Client: The target is cyanophage baseplate Pam3 plug gp18 domain-containing protein, from Acetobacteraceae: MIYTVPLQPTAAQSMTCPIAGLQCHIWLRQLSTGLYMDLTVGTEALLRGVVCQNGTNIIRNPASLLPGRLYFTDTQGADDPTFSGLGSRFLLHYEDDTS

The starting nanobody, numbered sequentially, is: QVQLVESGGGLVQPGGSLRLSCVASGFSFSSDPTISMGWFRQAPGKEREGLSRIMLGTIVMTSYSDSVKGRFTISRDNAKNTVYLQMNSLKPEDTAVYYCARVVYDYRTREYYYYWGQGTQVTVSS

The two are predicted to dock like this:
């Protein structure tokens, strides 16, 4: 199943998502070189300063606490996400391992 | 003990609408947001098919299968411990038993556990 994470078109935002039954804190921020994510699972910082790319799983460690994939799609092409299109053109997806 | 009770099924004409409800007991949507709720269906002679999922946290995150996207809407009311499925533009091929499910991921075993309701019949026929 593929879920959409609700985002706002802002240069910085954070949220807490109960992904896979875990409290996951996501922090997104726009820098000159790209859109960057920090991810905390419970109290453990899983990702720090990972660049968000179109179609690329942001969770790079296969032994991570989170199952599945976390990735952006571009509804209008194949561009990497930028803040002004978040939540509409650029969608953040969580895809679990279930059907 | 976890229990899920579906209601709102019945007979409806093609193009009609139904709203299914699933009332949960034995856990709380508000105090145990670590799970998702889902809707599934099973037609005679077919495998059980996942239709939609909703997470129980404060942020509303939903998922739909391609077969129902745009026609069905999942929602929840955490205060009532209830998940809903609004079914619009119903077709004869939507005829099935509809199941509510509690879906739990255990990060220690890395396994998904499914807790099923008893189901409610939906029949789409002229």
């Amino acid at each position: 199943m593929i879920y959409t994470v609700p985002l706002q078109p802002t240069a910085a935002q954070s949220m807490t998502c109960p992904i896979a039954g875990l409290q996951c804190h996501i922090w997104l921020r726009q820098l000159s070189t790209g859109l960057y994510m920090d991810l905390t699972v419970g109290t453990e910082a899983l990702l720090r300063g990972v660049v968000c790319q179109n179609g690329t799983n942001i969770i790079r460690n296969p032994a991570s606490l989170l199952p599945g994939r976390l990735y952006f799609t571009d509804t209008q092409g194949a561009d990497d996400p930028t803040f002004s299109g978040l939540g509409s053109r650029f969608l953040l997806h969580y895809e679990d391992d279930t059907s | 003990q976890v229990q899920l009770v579906e209601s709102g099924g019945g007979l409806v004409q093609p193009g009609g609408s139904l709203r299914l409800s699933c009332v949960a007991s034995g856990f709380s949507f508000s105090s145990d947001p670590t799970i998702s709720m889902g809707w599934f269906r099973q037609a005679p002679g077919k495998e059980r098919e996942g239709l939609s999922r909703i997470m129980l946290g404060t942020i509303v995150m939903t998922s739909y299968s391609d077969s129902v996207k745009g026609r069905f809407t999942i929602s929840r009311d955490n205060a009532k411990n209830t998940v809903y499925l609004q079914m619009n533009s119903l077709k004869p091929e939507d005829t099935a038993v509809y199941y509510c499910a509690r879906v739990v991921y255990d990060y220690r075993t890395r396994e998904y556990y499914y807790y099923w309701g008893q189901g409610t019949q939906v029949t789409v026929s002229s």

Consultant: Every structure here, like every gain, loss or tie, is computed rather than measured.

Client: The binder's Ser36, in CDR1, grazes target Tyr3. Might the S36F variant be expected to bind more poorly?

Consultant: Yes, much poorer binding is expected. No reliable binding pose emerges, perhaps because a phenyl ring cannot fit where serine does.

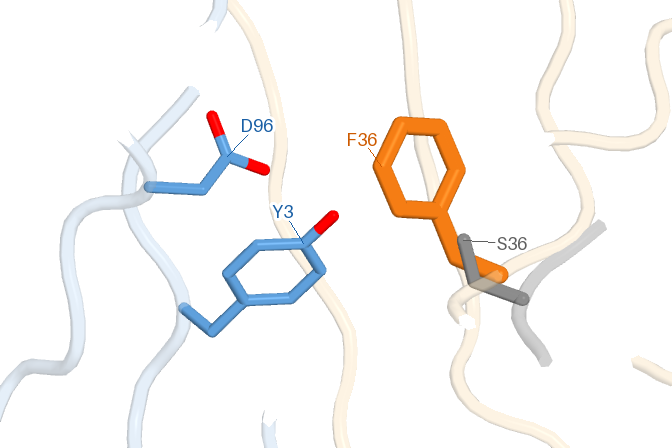
S36F near target Tyr3 and Asp96, with the old side chain gray, the new one orange and target residues blue. Here and below, any dashes link polar atoms that lie close in one sampled model; the description keeps to bonds found in a majority of the models.

Client: Arg53, in CDR2, lies against target Met1 and Tyr3, forms a salt bridge with Asp96 and hydrogen-bonds to Thr98. If we introduce R53Y, should we expect improvement?

Consultant: No, expect a steep decline, with no convincing complex. Tyrosine probably cannot replace arginine's flexible reach and positive charge.

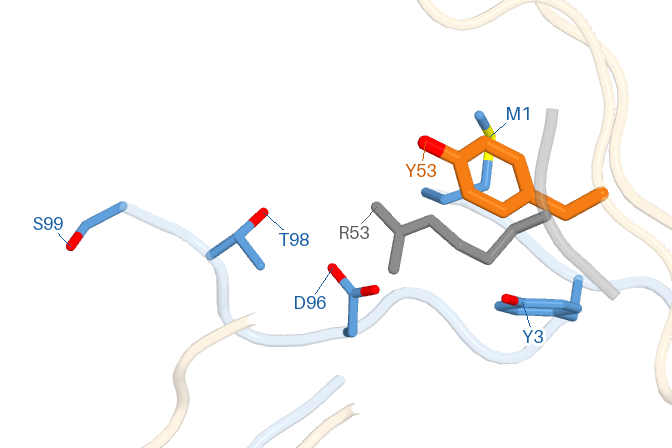
R53Y among target Met1, Tyr3, Asp96 and Thr98.

Client: True or false: S36Y, at the serine that brushes target Tyr3, would favor binding.

Consultant: False; it is predicted to disfavor binding strongly. The binder again has no dependable placement, suggesting that a hydroxyl does not make up for the ring's bulk.

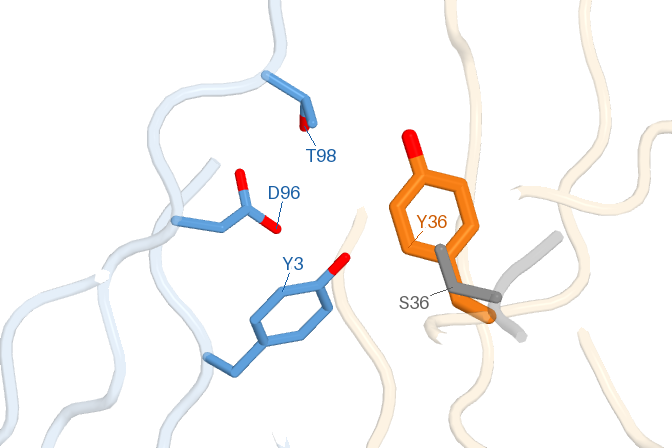
S36Y beside target Tyr3, Asp96 and Thr98.

Client: In CDR2, Thr58 skims target Thr16, and Met61 rests on target Tyr3, Val5 and Cys17. In CDR3, Tyr107 meets target Leu22, and Arg110 grazes target Ala63 and Ser64. What is the net effect of T58S, M61L, Y107S and R110V?

Consultant: A large predicted loss. The pose is uncertain, and no single mutation can be blamed.

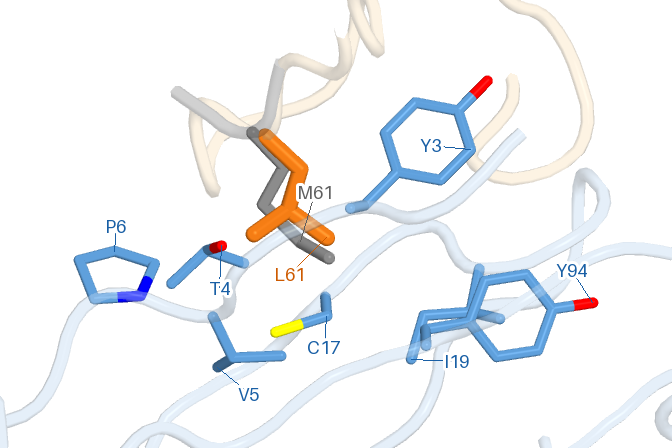
M61L overlaid on the earlier pose, near target Tyr3, Val5 and Cys17.

Client: Might M61H alone, replacing the methionine against target Tyr3, Val5 and Cys17, weaken binding?

Consultant: Yes, far poorer binding is expected, with no clear pose. A rigid, polar imidazole probably suits this largely nonpolar patch badly.

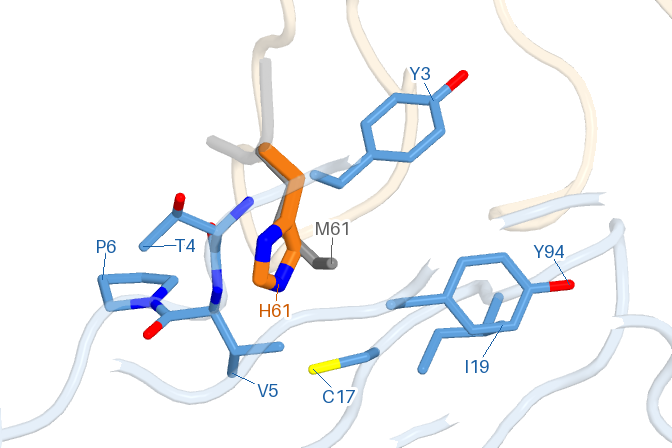
M61H overlaid on the earlier pose, near target Tyr3, Val5 and Cys17.

Client: Binder Arg53 engages target Met1, Tyr3, Asp96 and Thr98, while CDR2's Gly57 brushes target Pro18. In CDR3, Tyr105 meets target Ala20 and Pro67, and Tyr112 meets target Thr98. Should we expect improvement from R53Y, G57Y, Y105K and Y112W?

Consultant: No, expect a sharp decline and no trustworthy complex. R53Y, damaging alone, may be enough to explain it, so the others cannot be judged.

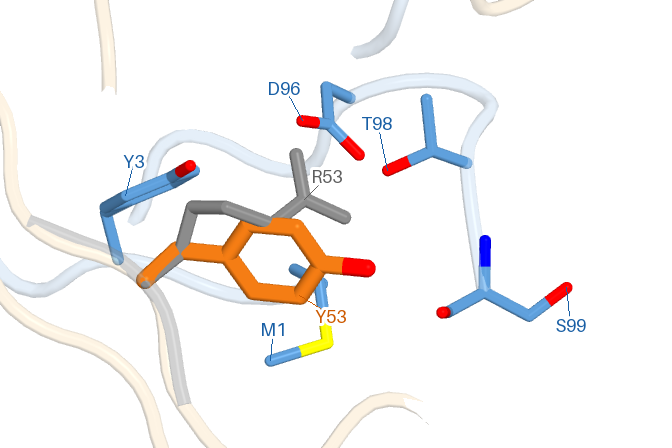
R53Y overlaid on the earlier pose, near target Met1, Tyr3, Asp96 and Thr98.

Client: True or false: R110K, where the binder lightly touches target Ala63 and Ser64, would favor binding.

Consultant: False; binding should be about the same. Lysine keeps the charge but makes no lasting contact, so that touch seems dispensable. The starting nanobody remains the best design so far.

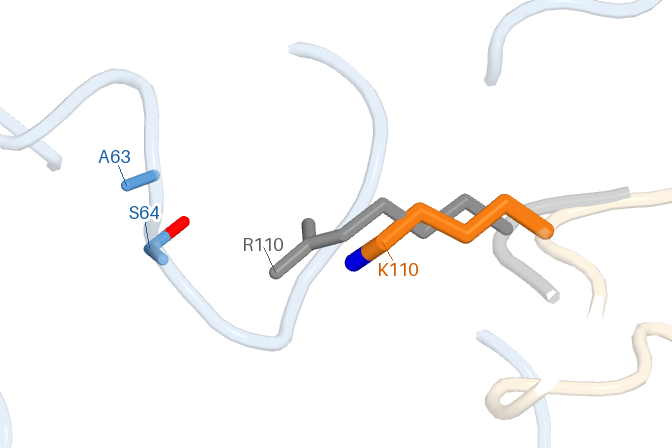
R110K near target Ala63 and Ser64.

Client: Val60, in CDR2, just reaches target Pro6. What is the net effect of V60D?

Consultant: A predicted gain, so it carries forward. Aspartate also only grazes Pro6, and binder Ile59 loses its contact with target Met15. The contacts do not explain the improvement.

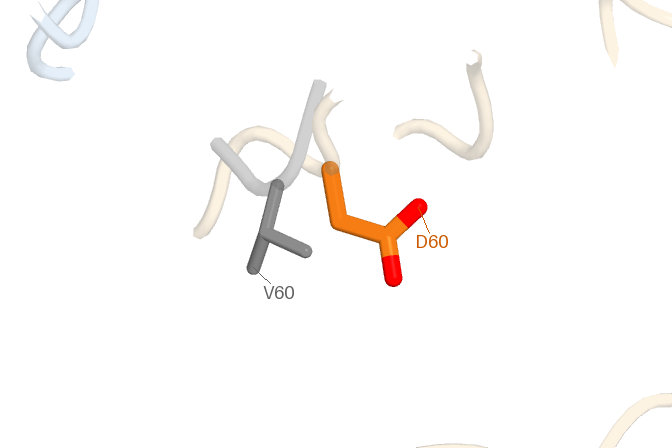
V60D, with no target residue close enough to draw.

Client: Binder Tyr105 starts out against target Ala20 and Pro67. Might adding Y105A weaken binding?

Consultant: Yes, much poorer binding is expected. Alanine holds no steady contact and the pose shifts. Binder Thr62 gains a backbone hydrogen bond with target Thr4, and binder Tyr107 meets target Ala20 and Gly21, but these apparently cannot compensate for the lost bulk.

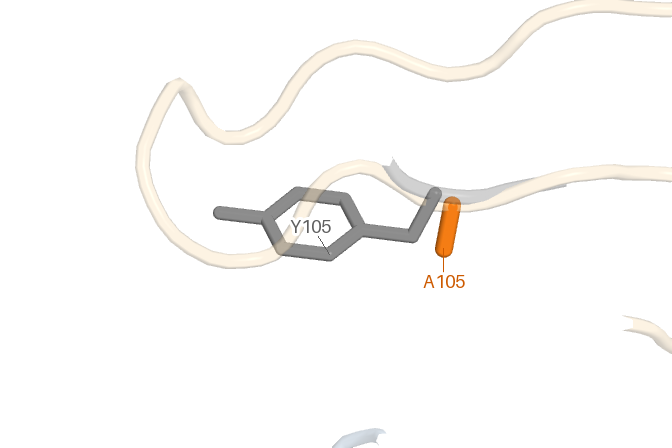
Y105A, with the old binder overlaid on the new pose and no target residue close enough to draw.

Client: Binder Met61 now touches target Tyr3, Val5, Cys17 and Ile19. If we introduce only M61L, should we expect improvement?

Consultant: Yes, improvement is expected, and it joins V60D. Leucine sits against target Tyr3, Val5 and Pro18, and may fit better by staying nonpolar while being less flexible. Its earlier appearance in a losing combination is a poor guide to its effect here.

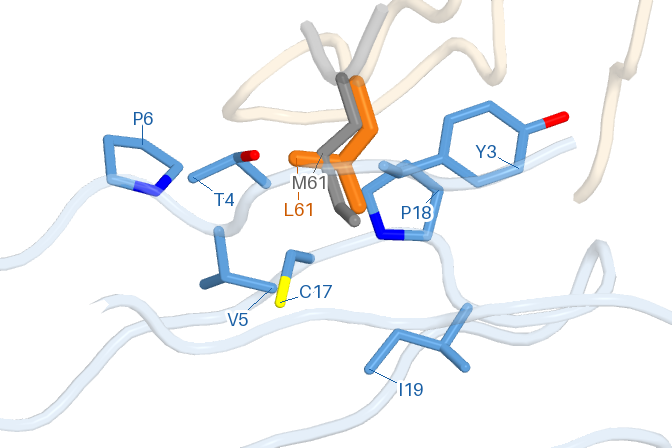
M61L among target Tyr3, Val5, Cys17, Pro18 and Ile19.

Client: True or false: L61W, enlarging that side chain against target Tyr3, Val5 and Pro18, would favor binding.

Consultant: False; it should strongly disfavor binding. No credible pose results, probably because the indole is too large for the space.

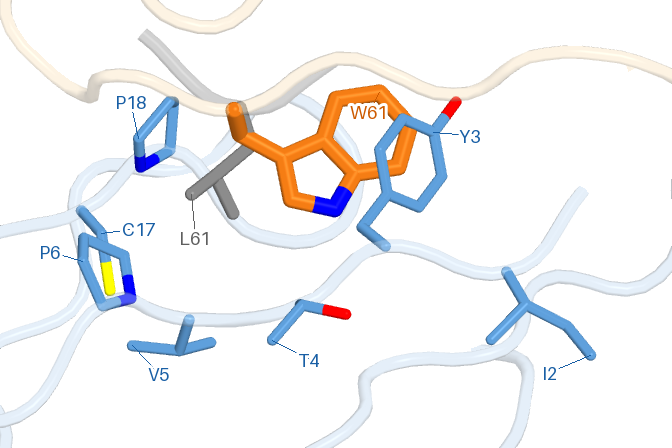
L61W overlaid on the earlier pose, near target Tyr3, Val5 and Pro18.

Client: Ile59, in CDR2, leans on target Pro6. What is the net effect of I59H?

Consultant: A large computed loss, leaving the pose unresolved. Histidine's ring may fit poorly where isoleucine supplies aliphatic packing.

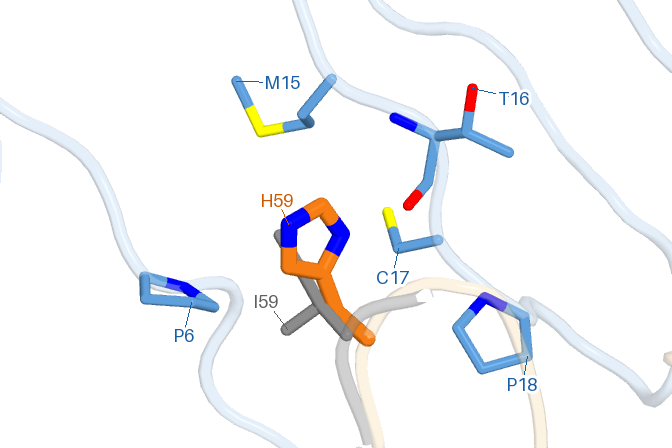
I59H overlaid on the earlier pose, near target Pro6, Met15 and Pro18.

Client: In CDR2, Leu56 skims target Pro18 and Gln23, and Ile59 meets target Pro6. Binder Tyr105 and Tyr112 rest on target Pro67 and Thr98, respectively. Might a candidate with L56F, I59N, Y105I and Y112N bind more poorly?

Consultant: No; binding should be similar, and the candidate is not adopted. Binder Phe56 keeps the same light contacts, while Asn59 touches target Met15 and hydrogen-bonds to the backbone of target Thr16. Binder Ile105 meets target Thr98, which binder Asn112 now only grazes.

Elsewhere in the binder, Thr58, Thr62 and Tyr107 gain contacts, but Thr34 leaves target Gly21, and Arg53 loses its salt bridge and hydrogen bond. The gains and losses plausibly cancel.

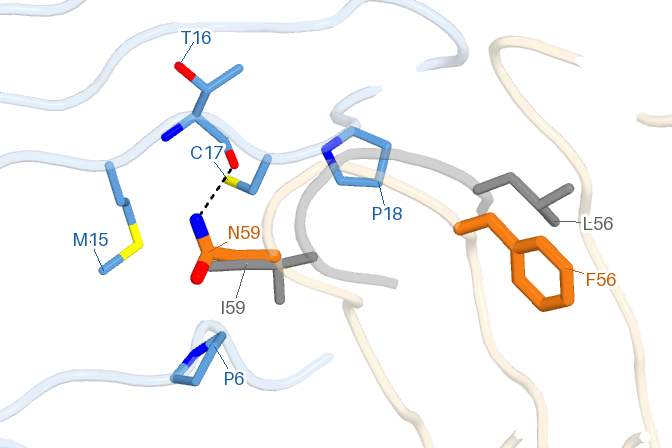
I59N and L56F near target Pro6, Met15, Thr16 and Pro18.

Client: Thr34, in CDR1, touches target Gly21 and Leu22 and hydrogen-bonds to Gly21's backbone. Binder Thr58 brushes target Thr16, while Asp60 and CDR3's Glu111 make no persistent contact. Should we expect improvement from T34V, T58V, D60V and E111T?

Consultant: Yes, improvement is expected, and all four carry forward, undoing V60D. Binder Val34 nestles against target Pro18, Gly21 and Gln23, and binder Val58 against target Thr16. Val60 and Thr111 stay unengaged. Binder Ile59 also gains target Pro18, and binder Arg110 hydrogen-bonds to the backbone of target Ala63. Swapping hydroxyls for methyls may improve packing, though no mutation's contribution is isolated.

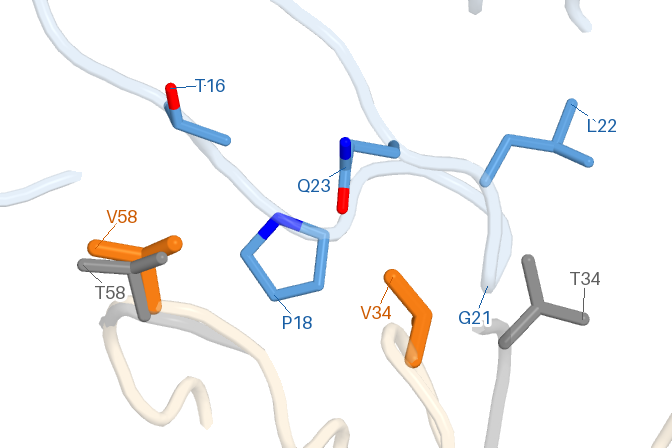
T34V and T58V near target Thr16, Pro18, Gly21 and Gln23.

Client: Take those valines, against target Pro18, Gly21, Gln23 and Thr16, along with the unengaged Thr111 and CDR3's Tyr114, which skims target Thr98. True or false: V34T, V58T, T111E and Y114H would favor binding.

Consultant: False; predicted binding falls sharply. Binder Thr34 touches target Gly21, Leu22 and Gln23, but the other three make no stable contact, and binder Ile59 loses target Pro18. This fits a benefit from the valines, although T111E or Y114H could share the blame.

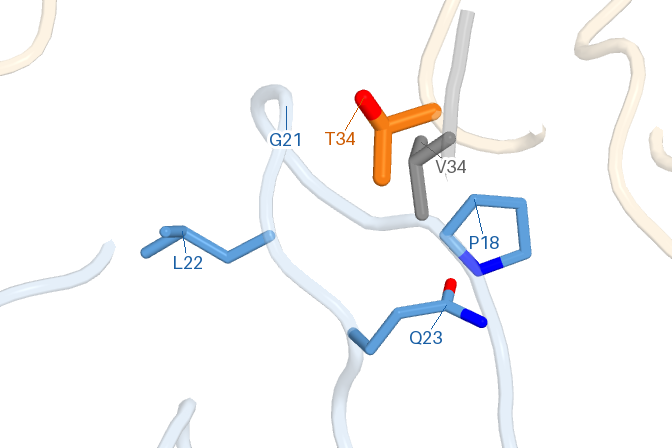
V34T beside target Pro18, Gly21, Leu22 and Gln23.

Client: In the best design so far, Ile59 lies against target Pro6, Cys17 and Pro18. What is the net effect of I59T?

Consultant: A large predicted loss, with no settled pose. Threonine keeps the branching but is probably too short to span this patch.

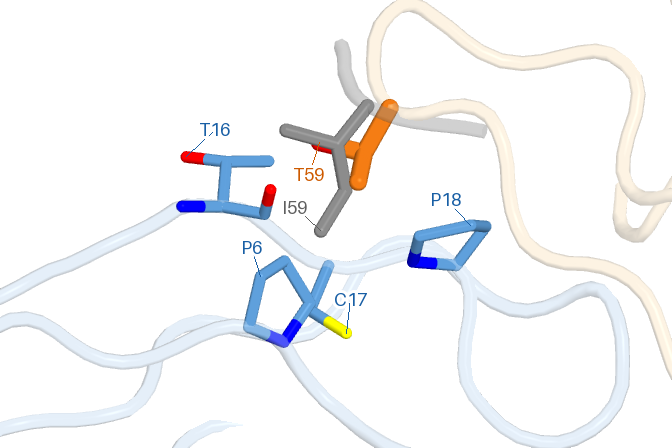
I59T overlaid on the earlier pose, near target Pro6, Cys17 and Pro18.

Client: Which design is best overall?

Consultant: The one carrying T34V, T58V, M61L and E111T, which has a confidently modelled interface and is predicted to bind far better than the start: QVQLVESGGGLVQPGGSLRLSCVASGFSFSSDPVISMGWFRQAPGKEREGLSRIMLGVIVLTSYSDSVKGRFTISRDNAKNTVYLQMNSLKPEDTAVYYCARVVYDYRTRTYYYYWGQGTQVTVSS

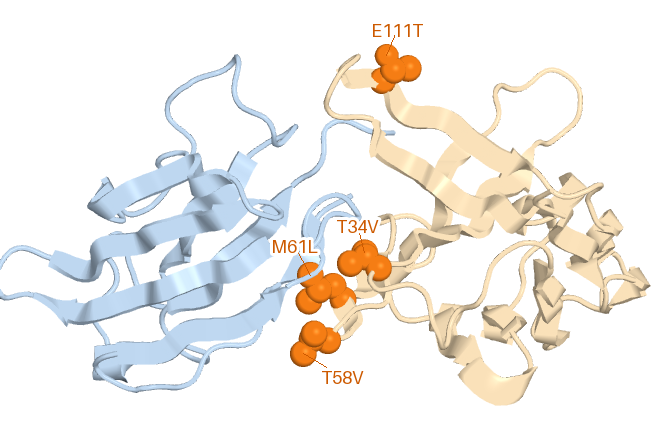
The final complex, target pale blue and binder pale orange, with side chains that differ from the start as orange spheres.

Client: What does this target want from a binder?

Consultant: The predictions favor medium-sized nonpolar side chains, chiefly in CDR2. Binder Met55 and Leu61 cover target Tyr3 and, with Val34 and Ile59, surround target Pro18, while binder Val58 meets target Thr16. They also favor keeping binder Arg53, which pairs with target Asp96.

Framework Ser63 holds the target's N-terminus. In CDR3, Tyr105 and Tyr112 cover target Pro67, with Tyr107 on target Leu65 and Arg110 on target Ala63.

On the binder, the predictions argue against aromatic rings at 36, tyrosine at 53, histidine or threonine at 59, histidine or tryptophan at 61, and alanine at 105. Asparagine at 59 and isoleucine at 105 appear tolerable in one combination, where each finds different contacts.